# Shaping a minibinder against a Ralstonia CopC domain

The surface this binder covers on the CopC domain-containing protein from Ralstonia is a stretch of β-strands bordered by loops. The strands display mostly polar and charged side chains, while the loops include an exposed phenylalanine and a valine. The binder, 86 residues long, lays two helices against this face.

Target sequence: MLSTFRIAQACVAVGAALTTSLALAHPKLLSANPADKSVGPAPAQIALHFSEKLVAQFCDATLIMNAASGSTNVAAKVATSSDGRTLTVSPTQPLAPGAYRVDWHVVAADTHRVTGNLTFQVK

Starting binder sequence: SQLQQRFAAEDRALRQQYEAQGKGLIQFYLRAMDEARREGGDSPEARARVAELKQAEPETMREVRAELAQKMRQLQAQHAREAAQQ

Here is the predicted structure of the unmutated complex.
Amino acid sequence: MLSTFRIAQACVAVGAALTTSLALAHPKLLSANPADKSVGPAPAQIALHFSEKLVAQFCDATLIMNAASGSTNVAAKVATSSDGRTLTVSPTQPLAPGAYRVDWHVVAADTHRVTGNLTFQVK
Amino acid sequence: SQLQQRFAAEDRALRQQYEAQGKGLIQFYLRAMDEARREGGDSPEARARVAELKQAEPETMREVRAELAQKMRQLQAQHAREAAQQ
Repeated sequence: MLSTFRIAQACVAVGAALTTSLALAHPKLLSANPADKSVGPAPAQIALHFSEKLVAQFCDATLIMNAASGSTNVAAKVATSSDGRTLTVSPTQPLAPGAYRVDWHVVAADTHRVTGNLTFQVK
Repeated sequence: SQLQQRFAAEDRALRQQYEAQGKGLIQFYLRAMDEARREGGDSPEARARVAELKQAEPETMREVRAELAQKMRQLQAQHAREAAQQ
């Protein structure tokens, strides 16, 4: 009784995994902290979590503050995490209240380059 | 002026940063192609991987050049705001 159910579950899982895993072509942004379009306290660090390992040498981001007088680049240090899947943006000074945008690009170990952005507000 | 000398230095640094990135990416693609050939020889899988890399490299280089052009425009606009204008 129990052995037949285990065999059926294994067959279904293998089939589904094989068909879906072959479609991964580009690194995807899985999550961010602060979350995209969020409002919250000034982060000490912005973290972008990706689906694939990154090639740190070819990844970068620009932190931009939007103000009435125009947009201004904000000084920040950009690095990858020890797991190689997170791009971090660490402002060199605490962020003032306001609207911010992170323009990022990454190159994954499979050689694909992807660009994107993230916005958030600091209150 | 000191202001104009700083502007020129920032322009050079931005261009040099992107030039170095582009050269590094070209070498990265060349190594990936060599690795594919070493691992798979003349197999259809190896040839397909090399063809994929040959197609991806010029697309990536176009994106890098477009990004540099955008950042140069932003830097020039920032320089114009900092400089006194009549």

All structures and binding effects described here are computed predictions, not measurements. Each round alters the current lead, meaning the best design so far, and is judged against it.

## Round 1: E67Q+K71G

Both changes fall in the binder's second helix. Glu67 hydrogen-bonds to target His105 and forms a salt bridge with target Arg113, while Lys71 only grazes target Thr62.

The pair comes out behind in the prediction, with no reliable placement on the target. Glutamine cannot keep the salt bridge and glycine tends to loosen a helix, so either change could be responsible.

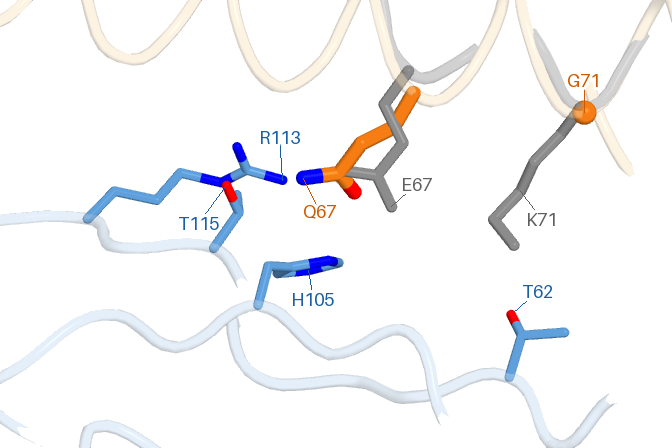
E67Q+K71G near target Thr62, His105, Arg113 and Thr115, with old side chains gray, new ones orange and target residues blue. Dashes in these pictures mark polar contacts in a single prediction; the description keeps to bonds found in a majority of the models.

## Round 2: L25F

Leu25, in the binder's first helix, rests against target Phe58 and here becomes phenylalanine.

In the prediction this variant comes out behind, and its position on the target is uncertain. Aromatic rings can pair well, but this space may suit leucine's smaller, branched shape better.

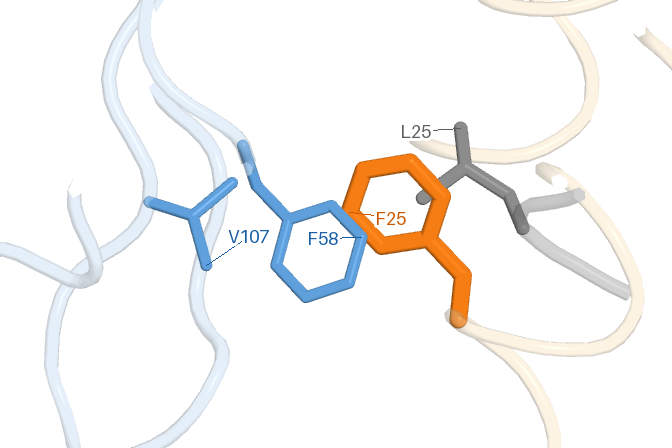
L25F beside target Phe58 and Val107.

## Round 3: L25Q

The same binder leucine, in contact with target Phe58, now becomes glutamine.

Glutamine comes out far behind in the prediction, and no dependable complex emerges. A polar amide is probably a poor substitute for hydrocarbon against the ring. Leu25 stays.

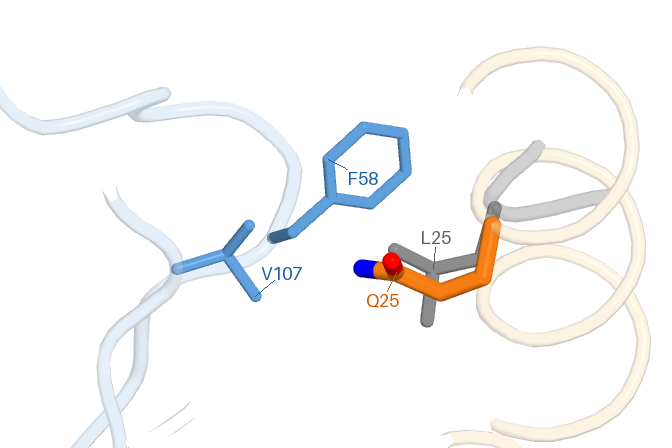
L25Q with target Phe58 and Val107.

## Round 4: E67N

Binder Glu67, the partner of target His105 and Arg113, changes on its own to asparagine.

The result comes out behind in the prediction, without a clear binding arrangement. Asparagine is shorter and neutral. Both replacements at this position remove the negative charge, which suggests that pairing with the arginine matters.

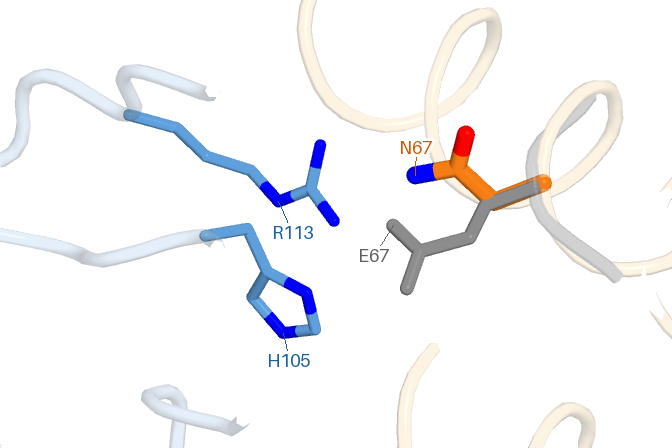
E67N near target His105 and Arg113.

## Round 5: Q21E

Gln21, in the binder's first helix, lightly brushes target Phe58, His105 and Arg113. Glutamate has nearly the same shape but carries a charge.

This change comes out ahead in the prediction and joins the current lead. Glu21 lies against target His105, hydrogen-bonds to it and forms a salt bridge with Arg113. The charge plausibly firms up a loose contact in this version of the binder.

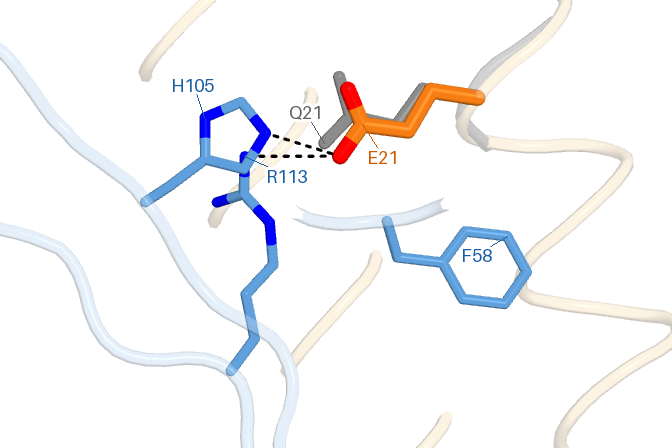
Q21E among target Phe58, His105 and Arg113.

## Round 6: K71F

In the current lead, binder Lys71 now forms a salt bridge with target Asp103. Phenylalanine takes its place.

The prediction has this variant coming out far behind and cannot settle where it sits. A nonpolar ring offers the aspartate no charge partner, which likely accounts for the loss.

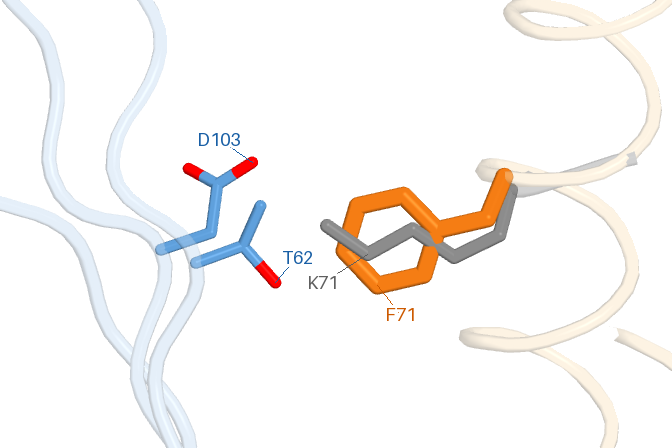
K71F beside target Thr62 and Asp103.

## Round 7: G24N+R81I

Gly24, in the binder's first helix, just reaches target Phe58. Arg81, late in the second helix, lies against target Gly70 and hydrogen-bonds to the backbone of Ser71.

Together the changes come out far behind in the prediction. Asn24 presses against target Phe58, while Ile81 only skims target Ala68. Losing the arginine's contacts could be costly, as could crowding the phenylalanine, and this round cannot separate the two.

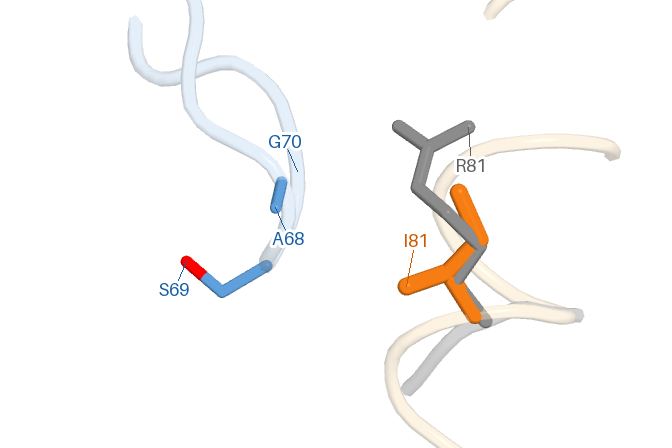
R81I near target Ala68, Ser69 and Gly70.

## Round 8: V64Y

Val64, in the binder's second helix, sits against target Arg113 and is exchanged for tyrosine.

Tyrosine comes out far behind in the prediction, leaving no trustworthy contacts to inspect. Its ring may be too large for a spot where neighboring binder side chains already surround the arginine.

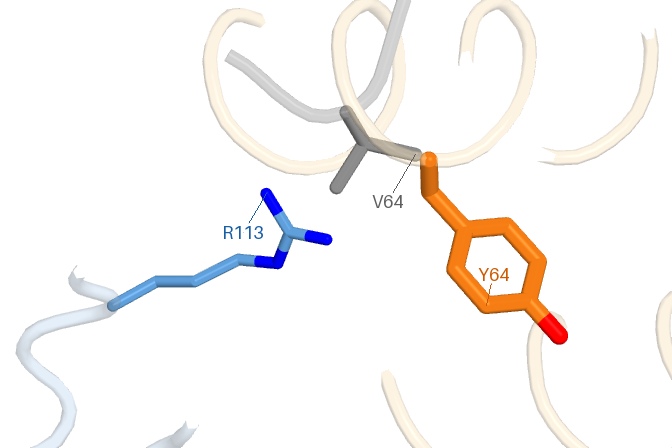
V64Y next to target Arg113.

## Round 9: Y29L+Q55L

Tyr29, in the binder's first helix, leans on target Thr111 and hydrogen-bonds to its backbone. Gln55, in the second helix, has no lasting contact with the target.

This combination comes out far behind in the prediction, and its placement is unresolved. Leucine's side chain cannot make the tyrosine's hydrogen bond, a likely cost, although Q55L may contribute too.

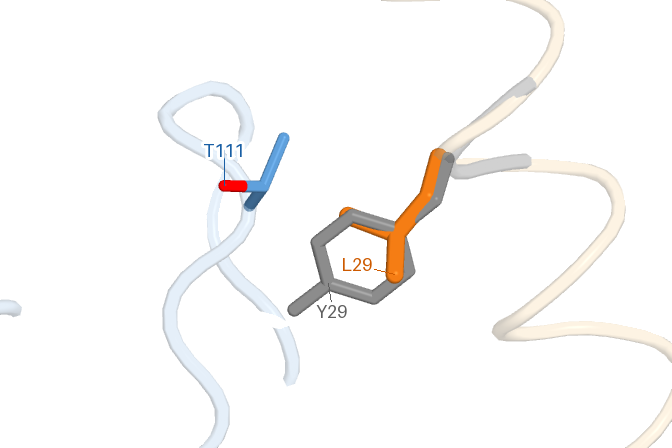
Y29L beside target Thr111.

## Round 10: G24A

Binder Gly24, at the edge of target Phe58, gains a methyl group by becoming alanine.

Alanine comes out behind in the prediction, even though it makes fuller contact with the ring and generally favors helices. Glycine may let the helix approach more closely, a reading that also fits round 7.

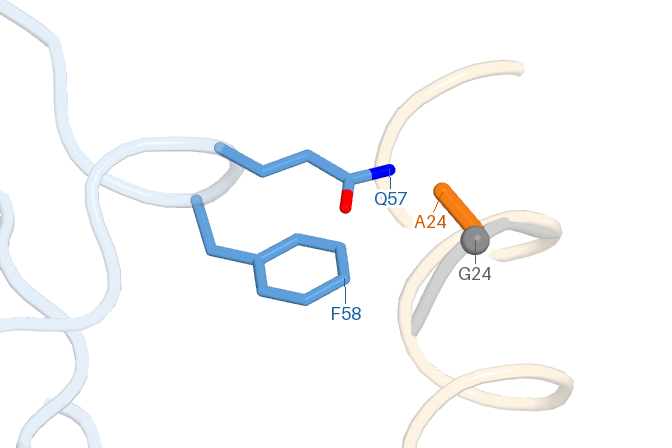
G24A near target Gln57 and Phe58.

## Round 11: L53E

Leu53, in the binder's second helix, nestles against target Thr111. The change puts glutamate there.

In the prediction it comes out far behind, with no well-defined complex. Glutamate probably gives up nonpolar contact and may also be repelled by nearby target Asp110.

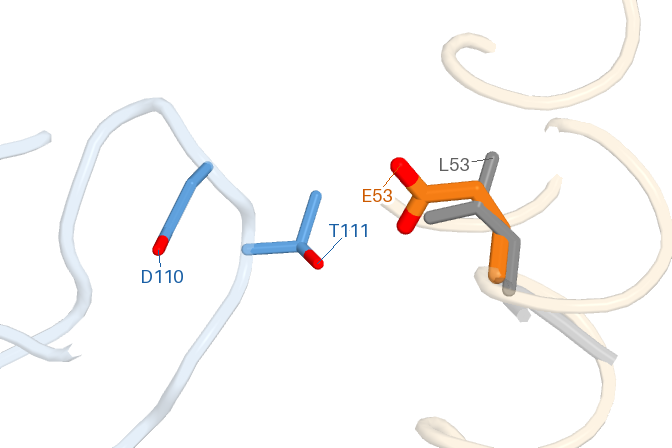
L53E with target Asp110 and Thr111.

## Round 12: A56I

One turn along the same helix, binder Ala56 makes no consistent contact with the target. It becomes isoleucine.

The larger residue comes out ahead in the prediction and is carried forward. Ile56 rests on target His112, apparently spanning a gap that alanine is too short to fill.

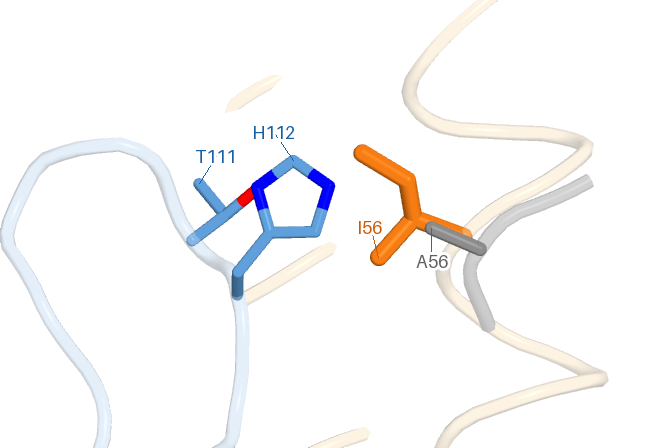
A56I near target Thr111 and His112.

## Round 13: Q17K+Q74E

Gln17, in the binder's first helix, has only a glancing contact with target Asp60. Gln74, in the second, has no regular partner on the target.

The pair comes out ahead in the prediction, and both changes enter the current lead. Lys17 forms a salt bridge with target Asp60, and Glu74 with target Arg101. Elsewhere, binder Glu21 settles against target His105, and binder Arg81 gains a hydrogen bond to the backbone of target Ser69.

Like charges also come close: binder Glu74 to target Asp103, and binder Lys71 to target Arg101. The attractions seem to outweigh these repulsions, but neither change can be credited alone.

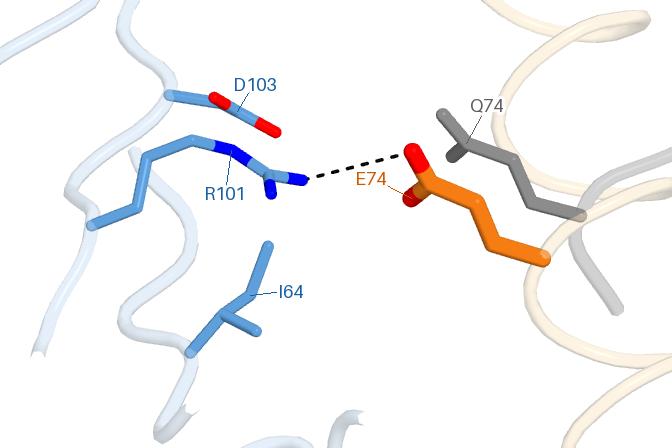
Q74E beside target Ile64, Arg101 and Asp103.

## Round 14: Y29T

Binder Tyr29, which lies on target Thr111 and bonds to its backbone, now changes alone to threonine.

Threonine comes out behind in the prediction. It scarcely reaches Thr111, and binder Arg49 loses its hydrogen bond to the backbone of target Asp110. Contact with target Val107 passes from binder Phe28 to Leu25. Tyrosine's combination of length and hydroxyl seems important, since neither threonine nor leucine offers both.

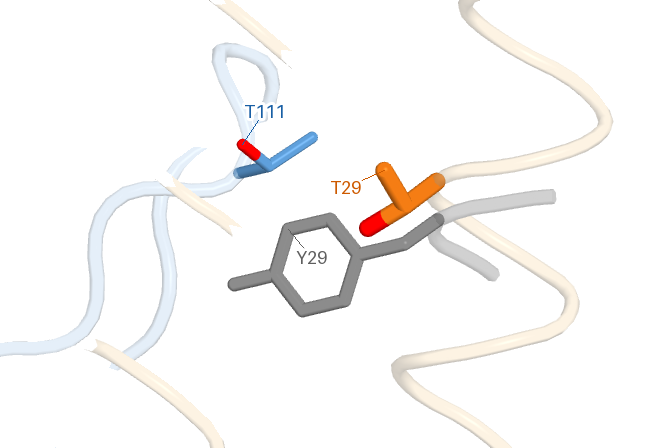
Y29T next to target Thr111.

## Round 15: E21Q

Binder Glu21, which engages target His105 and Arg113, returns to glutamine.

The two designs come out about level in the prediction, so the current lead keeps Glu21. Gln21 retains the hydrogen bond to the histidine but loses the packing and the salt bridge. The contacts do not explain the contrast with round 5, though changes adopted since may make this charge less important.

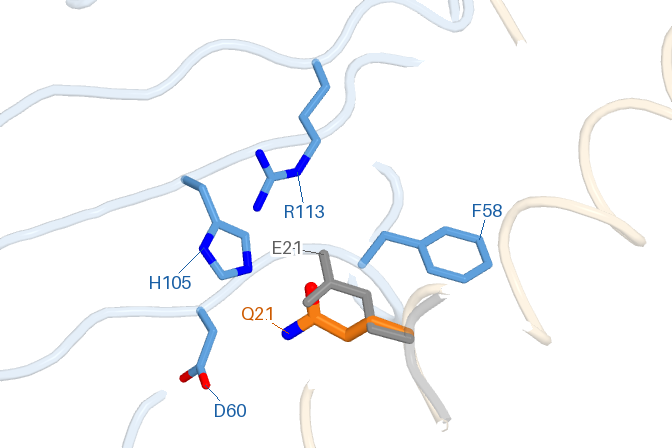
E21Q among target Phe58, Asp60, His105 and Arg113.

## Round 16: E21D

The same binder glutamate, bonded to target His105 and Arg113, is shortened to aspartate.

The prediction is essentially unchanged, and Glu21 again stays. Asp21 merely brushes target Gln57, Phe58 and His105. Binder Glu74 also loses its salt bridge to target Arg101, and binder Arg81 its bond to target Ser69. Why these losses cost so little is unclear from the contacts.

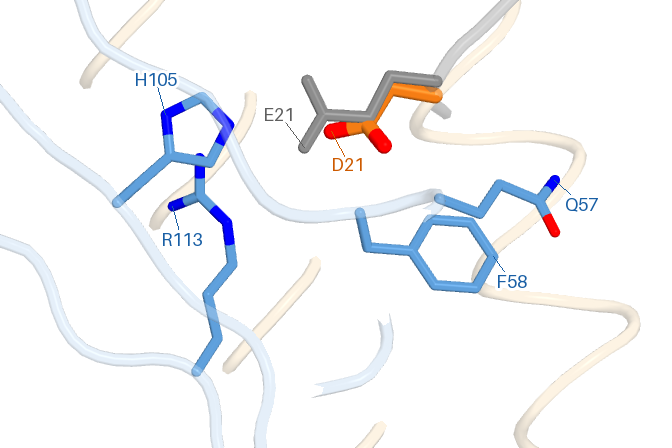
E21D near target Gln57, Phe58, His105 and Arg113.

## Round 17: T60W

Thr60, in the binder's second helix, is tucked against target Arg113. It is replaced by tryptophan.

The variant comes out far behind in the prediction and cannot be placed with confidence. As at binder position 64, a bulky ring may crowd the arginine.

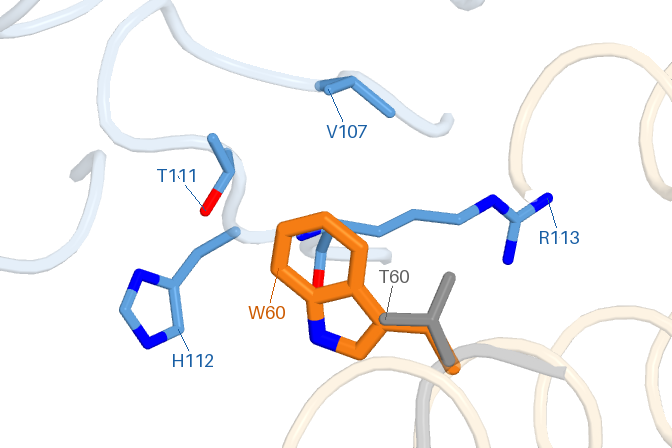
T60W with target Val107, Thr111, His112 and Arg113.

## Round 18: E63S

Binder Glu63, in the second helix, makes only faint contact with target Arg113. Serine replaces it.

Serine comes out ahead in the prediction and becomes part of the current lead. Ser63 hydrogen-bonds with Arg113 through both backbone and side chain, while binder Arg49 loses its bond to the backbone of target Asp110. A small polar group may allow a closer fit than a long, loosely engaged acid.

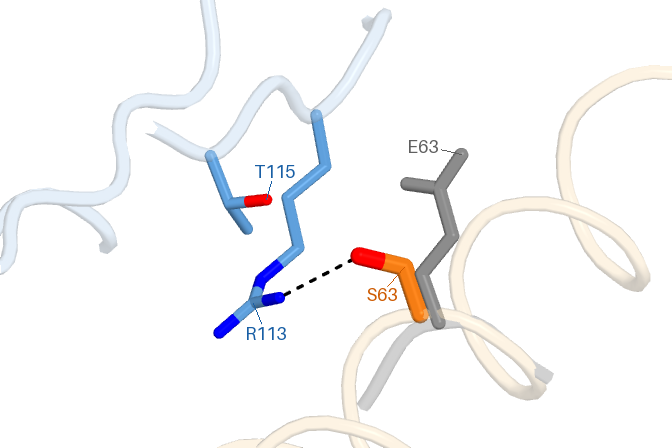
E63S beside target Arg113 and Thr115.

## Round 19: T60W

With Ser63 now nearby, binder Thr60 still rests on target Arg113 and again becomes tryptophan.

Once more it comes out far behind in the prediction. This time Trp60 lies against target Thr111 and Arg113 and hydrogen-bonds to the Thr111 backbone. These contacts do not explain the loss, but accommodating the ring may strain the surrounding fit. Thr60 stays.

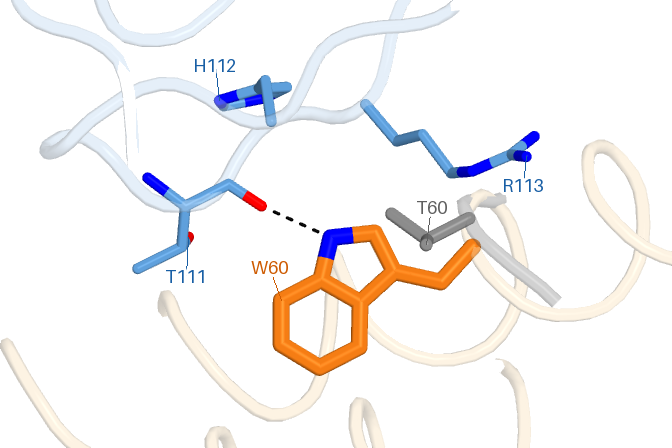
T60W near target Thr111, His112 and Arg113.

## What this target wants from a binder

The best design is the lead from round 18, carrying Q17K+Q21E+A56I+E63S+Q74E. It comes out far ahead of the start in the prediction, with a confidently modelled interface.

Final binder sequence: SQLQQRFAAEDRALRQKYEAEGKGLIQFYLRAMDEARREGGDSPEARARVAELKQIEPETMRSVRAELAQKMRELQAQHAREAAQQ

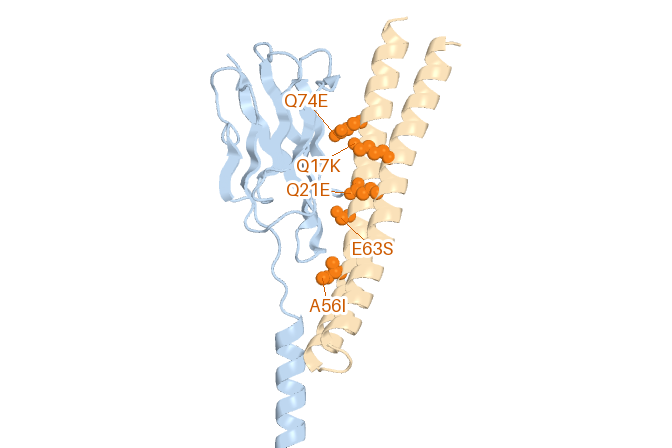
The whole final complex, with the target pale blue, the binder pale orange and side chains that differ from the start as orange spheres.

Around target Phe58, the predictions favor a close nonpolar fit from binder Leu25 and Phe28, with glycine at position 24. Target Thr111 is best served by binder Tyr29, which reaches its backbone, and by nonpolar Leu53, while binder Ile56 extends the packing to target His112.

At target Arg113, they favor compact binder residues, Thr60, Ser63 and Val64, alongside acidic Glu67. Binder position 21 is more tolerant, with glutamate, glutamine and aspartate faring alike in the later lead. Across the strands, the favored design matches charges: binder Lys17 with target Asp60, Lys71 with target Asp103, and Glu74 with target Arg101. Binder Arg81 adds a hydrogen bond to the target's backbone, though its contribution is never isolated.

The predictions argue against large aromatic rings at binder positions 25, 60, 64 and 71, polar replacements for Leu25 or Leu53, shortening Tyr29 and neutralizing Glu67. They favor side chains whose size and chemistry suit the local surface, and an added contact alone does not guarantee stronger predicted binding.